Engineer: The target is a peptidase inhibitor I78 family protein from Pseudomonas, possibly just one domain of it. Its sequence is: MQSRLLLTATLLALLAGCASQPAERPGAQACNATRLAHLVGRMPDEATLEKARQQANAERVRVVAPGMVVTLEYDAQRLTLYTDEQGRIKLISCG

The binder is a nanobody, starting from this sequence: EVQLQASGGGFVQPGGSLRLSCAASGSLDLYVGVGWFRQAPGKEREFVSAIHLYIPGSSYYADSVKGRFTISRDNSKNTVYLQMNSLRAEDTATYYCAPSKDGNLRGIPDYWGQGTQVTVSS

Predicted complex (target, then binder):
């Protein structure tokens, strides 16, 4: 069972090329950062990040510090926390 | 809420240059980016260019303007510029700037401020 399941999943991923993640359902609630302003000024420890992700209804979370090289693509299901030079949360957005 | 004011439009011959300014009434610290958009008569609004305010060197361009237009931000960080070179008749439009609170910097904004007219003709 596991070998057949793994082969099926692998074949689908390889054959589809770009088909790897379930598409977002139409009408699904998108990431919303409007209620997270109270986190500005705090340190982005793992507990704070996970709580923020959940409160924003995001699937993913990332922290971006000054000078980091990050990907620029828009991701509607990602919460991004930008920090200042001291590592404290400065700006919170989806994308 | 920050207010953005676009200016610097005018009349220019094909091949000419103009620099547009987008001045903020206050700090842009709460915004992810500033975008430039345009609307020609009888056409839909379209994305032109955007700058990410937090990630250095992060600029976006529509294919139609790439290589001719350059977006930048001044040292005070309250004004964003659009340098438009090698202008063509099809660049004739009203140009608008708008801030964004999320990472979708190419997205057409829901509201319009006042724009600045750019007219490219011989």
């Amino acid at each position: 069972m596991q070998s057949r399941l793994l082969l099926t999943a692998t074949l689908l991923a390889l054959l589809a090329g770009c088909a790897s993640q379930p598409a977002e359902r139409p009408g699904a609630q998108a990431c919303n950062a409007t209620r997270l302003a109270h986190l500005v000024g705090r340190m982005p420890d793992e507990a704070t990040l996970e709580k923020a992700r959940q409160q924003a209804n995001a699937e993913r979370v990332r922290v971006v510090a000054p000078g980091m090289v990050v990907t620029l693509e828009y991701d509607a299901q990602r919460l991004t926390l930008y920090t200042d030079e001291q590592g404290r949360i400065k700006l919170i957005s989806c994308g | 809420e920050v207010q953005l004011q676009a200016s610097g439009g005018g009349f220019v011959q094909p091949g000419g240059s103009l620099r547009l300014s987008c001045a903020a009434s206050g700090s842009l610290d709460l915004y992810v980016g500033v975008g430039w958009f345009r609307q020609a008569p009888g056409k839909e609004r379209e994305f032109v260019s955007a700058i990410h305010l937090y990630i250095p060197g992060s600029s976006y361009y529509a294919d139609s303007v790439k290589g001719r237009f350059t977006i930048s931000r001044d040292n005070s960080k309250n004004t964003v510029y659009l340098q438009m070179n090698s202008l063509r008749a099809e660049d004739t439009a009203t140009y608008y700037c708008a801030p964004s609170k999320d990472g979708n910097l190419r997205g057409i904004p829901d509201y319009w401020g006042q724009g600045t007219q750019v007219t490219v003709s011989s």

What is the site like?

Analyst: It combines strand residues, including the target's Tyr82, Lys90, Leu91 and Cys94, with loop residues such as Val70, Leu72 and Tyr74. All structures and binding outcomes here are computed predictions, not laboratory measurements. Numbering runs sequentially along each chain, without an antibody scheme.

In the starting binder's CDR2 loop, His52 and Tyr54 meet target Tyr82, while Ile55 lies against Val70 and Leu72. From CDR3, Gly103 and Asn104 reach target Cys94 and Tyr74, respectively.

Engineer: What does Tyr31Ile do in CDR1?

Analyst: The variant is expected to be a weaker binder than the start, which remains the running best. Tyr31 only grazes target Leu91, yet with the smaller, branched isoleucine the nanobody has no reliable placement. So light a contact doesn't explain the loss.

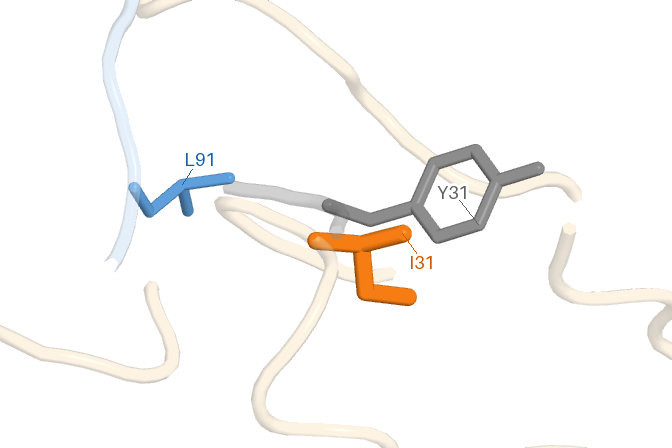
Tyr31Ile beside target Leu91, with the old side chain gray, the new one orange and target residues blue. Only one of the repeated predictions is pictured each time, with dashes for its possible hydrogen bonds; the text follows the consensus of the predictions, so the two can differ.

Engineer: And Ser58Gly, in CDR2?

Analyst: This is expected to be a stronger binder, and it becomes the running best. Serine rests against target Leu72, whereas glycine hardly reaches it, and binder Tyr54 gains contact with target Lys90. Glycine's backbone freedom may let the loop settle more favorably.

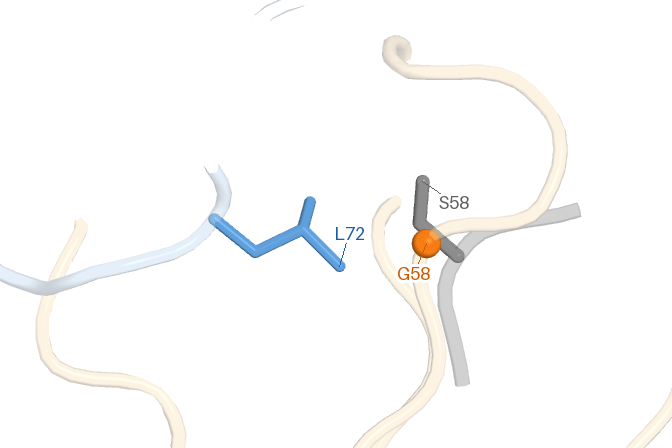
Ser58Gly beside target Leu72.

Engineer: How does Gly103Leu fare in CDR3?

Analyst: A much weaker binder is expected, so glycine stays. Its backbone hydrogen-bonds to that of target Cys94, and with leucine no dependable complex emerges. Such a close approach to a strand may leave little room for a side chain.

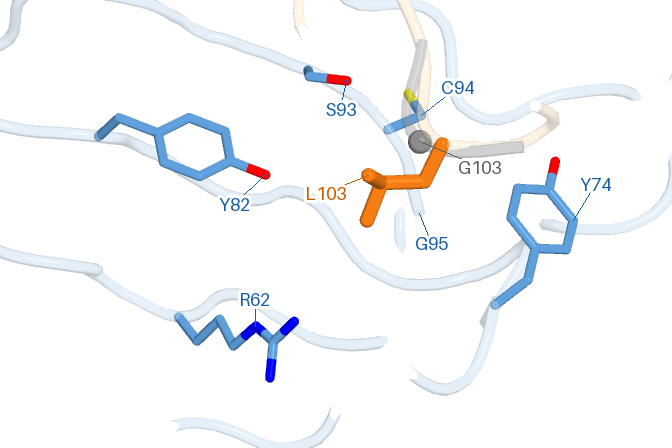
Gly103Leu among target Arg62, Tyr74, Tyr82 and Cys94.

Engineer: What about Tyr54Met and Pro56Ser in CDR2, together with Gly103Val?

Analyst: That combination is expected to bind far more weakly and is dropped. In the running best, Tyr54 lies against target Tyr82, Lys90 and Leu91, Pro56 against Gly67, and Gly103 bonds to Cys94. The variant's position is uncertain. It loses an aromatic ring, relaxes a loop constraint and adds bulk by the strand, so no replacement can be blamed alone.

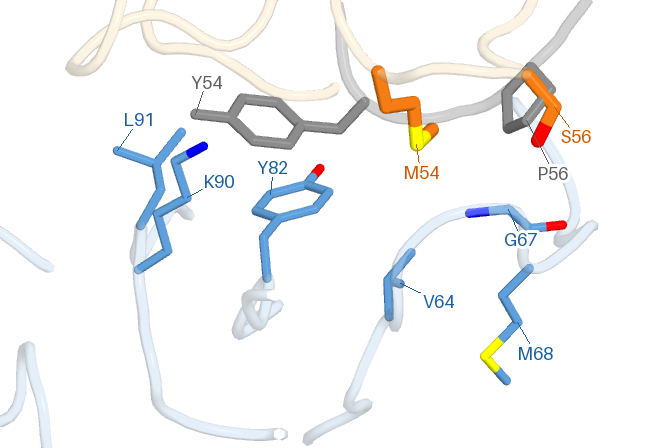
Tyr54Met and Pro56Ser laid onto the earlier design's pose, with target Gly67, Tyr82, Lys90 and Leu91.

Engineer: What happens with His52Ile, in CDR2?

Analyst: Predicted binding is much weaker, and histidine is retained. It both presses against target Tyr82 and hydrogen-bonds to it. Isoleucine's side chain has neither a flat ring nor a polar atom, which could explain why this variant cannot be placed with confidence.

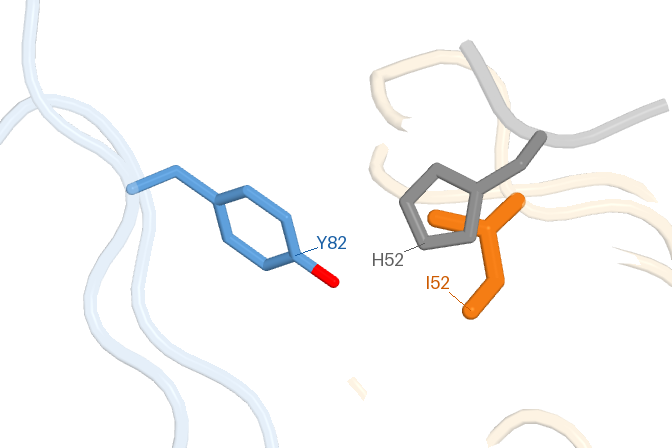
His52Ile beside target Tyr82.

Engineer: And Gly103Ser?

Analyst: It too is expected to be a far weaker binder than the running best. The arrangement containing the backbone bond to target Cys94 is no longer reliably predicted. Since even serine is poorly tolerated, the position may need glycine's minimal size or its unusual backbone angles.

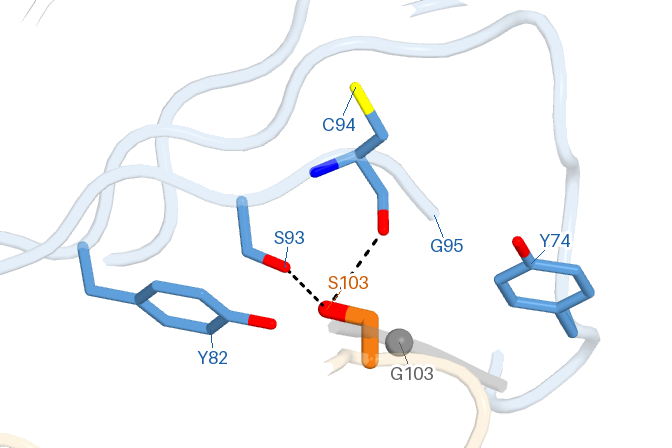
Gly103Ser with target Tyr74, Tyr82, Ser93, Cys94 and Gly95.

Engineer: What does Asn104Ile do next door?

Analyst: Expected binding drops sharply, so the replacement is discarded. Asparagine sits against target Tyr74, while the isoleucine variant has no trustworthy pose. A branched hydrocarbon may suit this spot less well than a flat, polar amide.

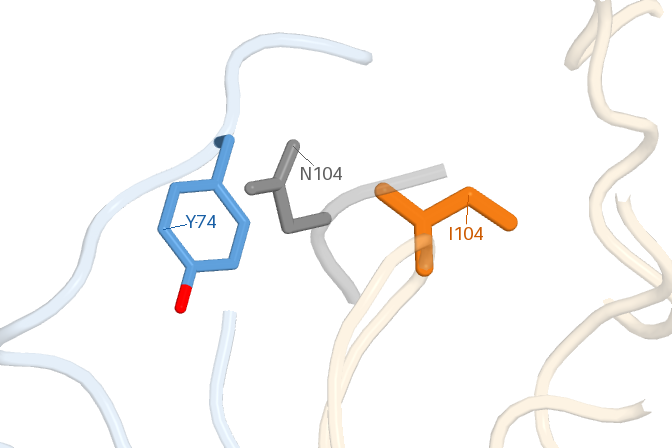
Asn104Ile beside target Tyr74.

Engineer: How about Leu30Lys, Gly57Arg and Lys101Arg, one in each CDR?

Analyst: Together they are expected to make a stronger binder, and all three join Ser58Gly in the running best. Before and after, binder position 30 just brushes target Leu91, and 101 brushes Ser93. Arg57 keeps glycine's faint contact with target Leu72 and also skims Val69. The binder gains positive charge, but these marginal contacts don't explain the improvement or show which replacement matters.

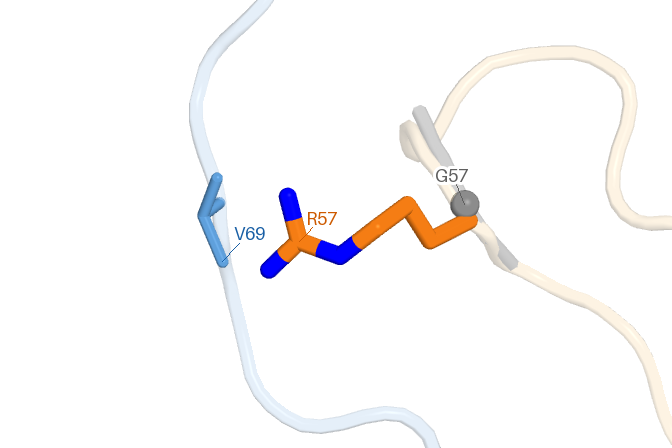
Gly57Arg beside target Val69.

Engineer: What comes of Val32Asp, in CDR1?

Analyst: The prediction is a much weaker binder, so valine stays. It lightly touches target Tyr82, Leu91 and Ser93, and with aspartate the complex is uncertain. A charge may be costly in these partly hydrophobic surroundings, or it may disturb the binder's own loop.

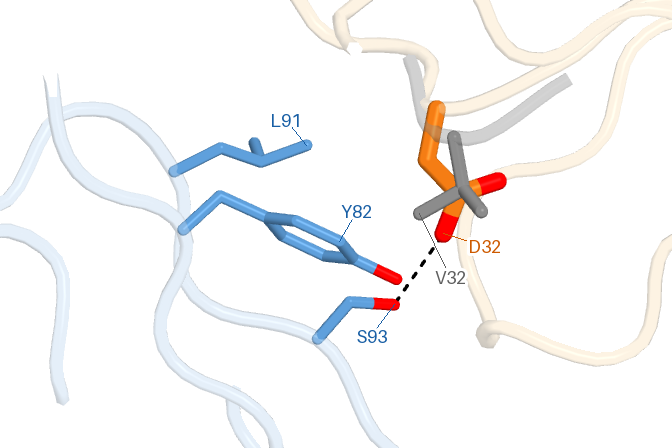
Val32Asp with target Tyr82, Leu91 and Ser93.

Engineer: And Tyr31Val, Arg101Glu and Gly103Leu together?

Analyst: This variant is expected to bind far more weakly, and nothing carries forward. Beforehand, Tyr31 and Arg101 graze target Leu91 and Ser93, and Gly103 bonds to Cys94. Afterwards there is no dependable placement. Gly103Leu is damaging alone and could suffice, leaving the effects of the lost ring and reversed charge unresolved.

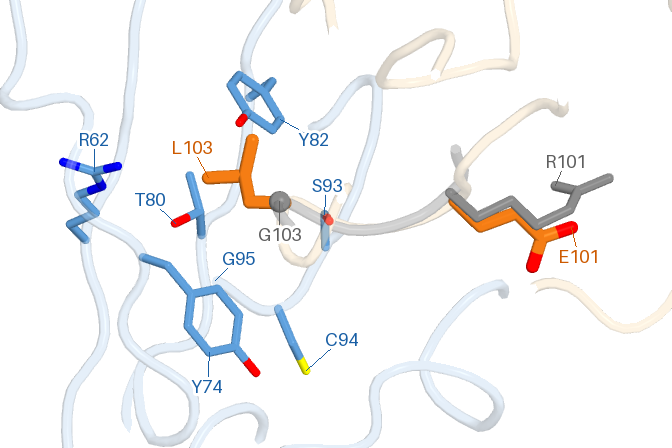
Gly103Leu and Arg101Glu with target Arg62, Tyr74, Tyr82, Ser93 and Cys94.

Engineer: What about Lys30Glu, Val32Ala and Asn104Tyr?

Analyst: A much weaker binder is expected, and the running best stands. Glu30 still skims target Leu91, and Tyr104 still lies against Tyr74. Ala32 keeps light contact with target Leu91 and Ser93 but loses Tyr82. These modest differences hardly explain the drop, and the changes in charge and size cannot be separated.

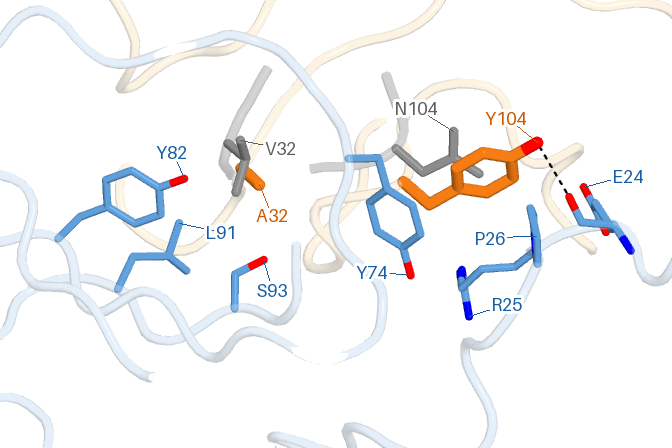
Asn104Tyr and Val32Ala with target residues including Tyr74, Tyr82, Leu91 and Ser93.

Engineer: How do Tyr54Ala, Gly58Ile and Gly103Tyr fare as a set?

Analyst: They are expected to weaken binding greatly and are left behind. Alanine removes the ring that meets target Tyr82, Lys90 and Leu91, while bulky side chains replace the glycines by target Leu72 and Cys94. The new contacts cannot be read reliably, and any of the three could contribute.

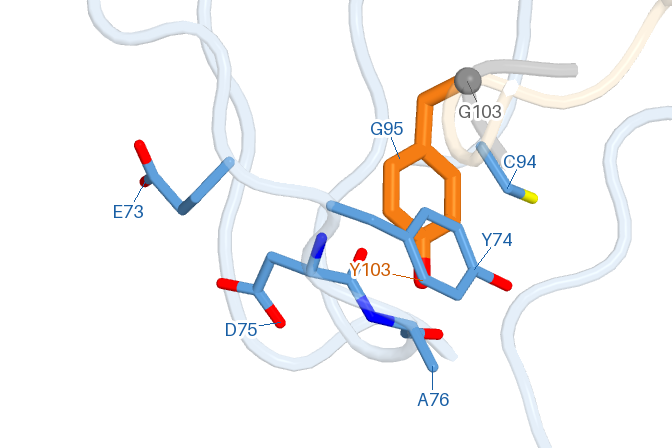
Gly103Tyr laid onto the earlier design's pose, with target Glu73, Tyr74, Asp75 and Cys94.

Engineer: What does Tyr54Trp do?

Analyst: It is expected to give a stronger binder and enters the running best. Tryptophan rests against the same target residues as tyrosine: Tyr82, Lys90 and Leu91. Its broader ring system plausibly covers more of this patch, where even lysine offers a hydrocarbon stretch.

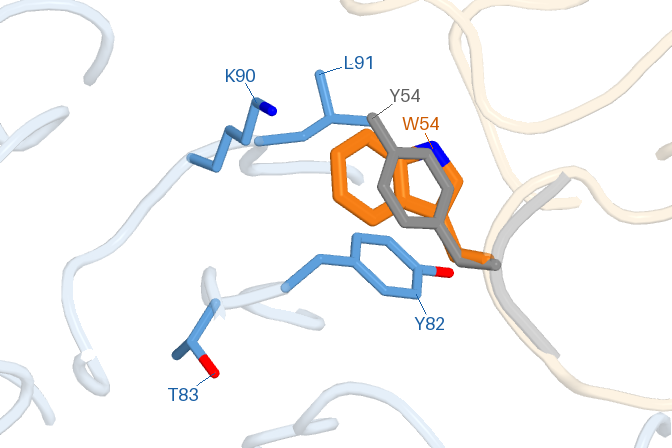
Tyr54Trp with target Tyr82, Thr83, Lys90 and Leu91.

Engineer: And the neighboring Ile55Pro?

Analyst: Binding is predicted to be far weaker, so isoleucine remains. It makes hydrophobic contact with target Val70 and Leu72, whereas the proline variant has no convincing placement. Proline has less reach and restricts the backbone, which may distort CDR2.

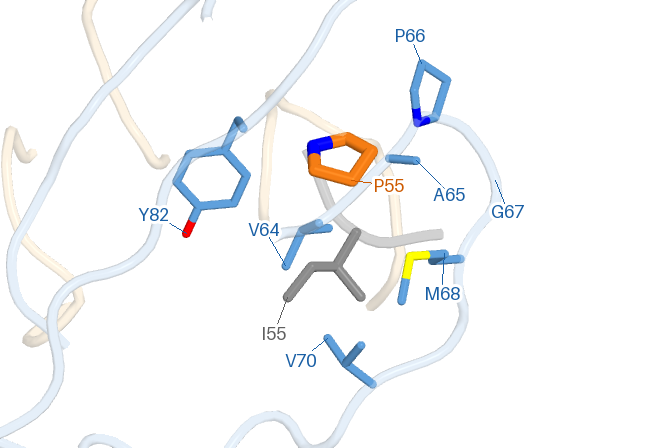
Ile55Pro laid onto the earlier design's pose, with target Val64, Gly67, Met68, Val70 and Tyr82.

Engineer: What about Gly58Pro?

Analyst: That is expected to be a much weaker binder, and glycine is kept. Proline actually sits against target Leu72, which glycine scarcely touches. Serine also makes fuller contact yet fares worse than glycine, suggesting that loop shape matters more here than contact.

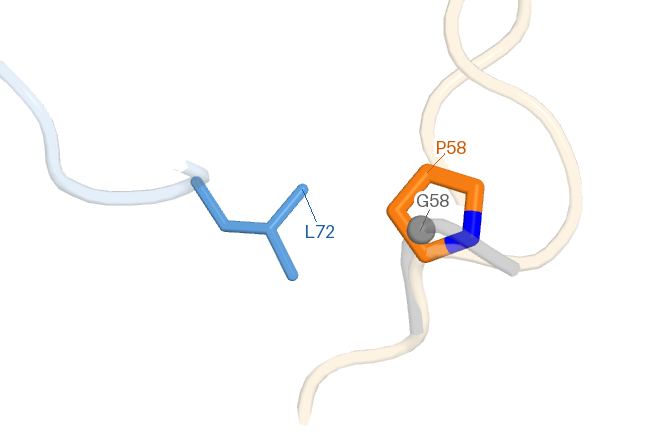
Gly58Pro beside target Leu72.

Engineer: How does Asn104Leu compare?

Analyst: A weaker binder is expected, so asparagine stays. Both side chains lie against target Tyr74, and the contacts alone don't explain the difference. The amide may help support CDR3. Isoleucine's larger loss, on an earlier design, might reflect its branching closer to the backbone.

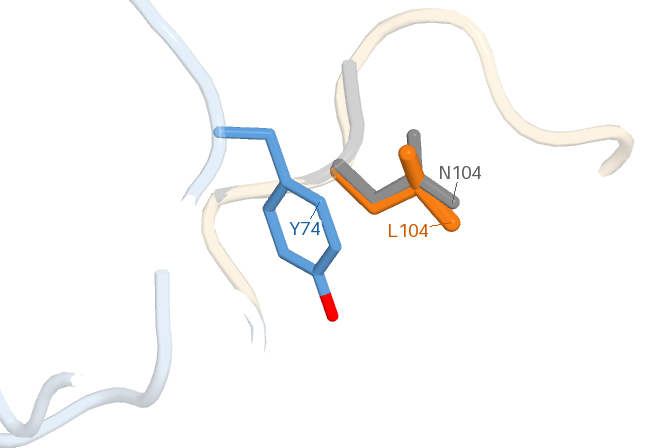
Asn104Leu beside target Tyr74.

Engineer: And Lys30Val, in CDR1?

Analyst: Expected binding is essentially unchanged, and the running best keeps lysine. Either residue only brushes target Leu91, which suggests a peripheral position where positive charge is dispensable.

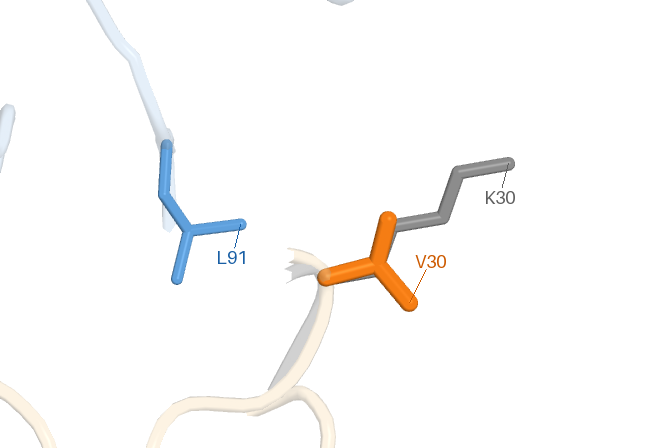
Lys30Val beside target Leu91.

Engineer: Which design is best overall?

Analyst: The one carrying Leu30Lys, Tyr54Trp, Gly57Arg, Ser58Gly and Lys101Arg: EVQLQASGGGFVQPGGSLRLSCAASGSLDKYVGVGWFRQAPGKEREFVSAIHLWIPRGSYYADSVKGRFTISRDNSKNTVYLQMNSLRAEDTATYYCAPSRDGNLRGIPDYWGQGTQVTVSS

It is expected to be a much stronger binder than the start, and its interface is confidently predicted.

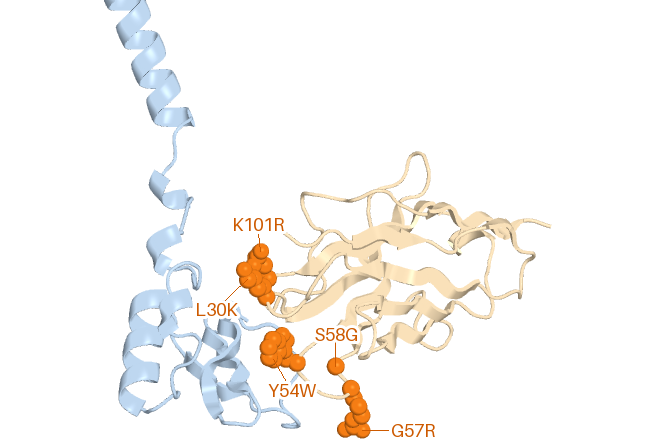
The whole final complex, with the target pale blue, the binder pale orange and side chains that differ from the start as orange spheres.

Engineer: What does this target want from a binder?

Analyst: The predictions favor a CDR2 with histidine at 52 to hydrogen-bond to target Tyr82, a large aromatic at 54 to cover Tyr82, Lys90 and Leu91, and hydrophobic isoleucine at 55 against Val70 and Leu72. Glycine is preferred at binder position 58, apparently for loop shape. In CDR3, they favor glycine at 103 for backbone pairing with target Cys94, and asparagine at 104 beside Tyr74.

The final model also has binder Asp29 in a salt bridge with target Lys90, Pro56 against Gly67, and framework Tyr60 resting on Leu72 and hydrogen-bonding to its backbone, though no variant isolates their contributions.

On the binder, the predictions argue against adding a side chain at 103, proline at 55 or 58, aspartate at 32, isoleucine at 31 or 52, and leucine or isoleucine at 104.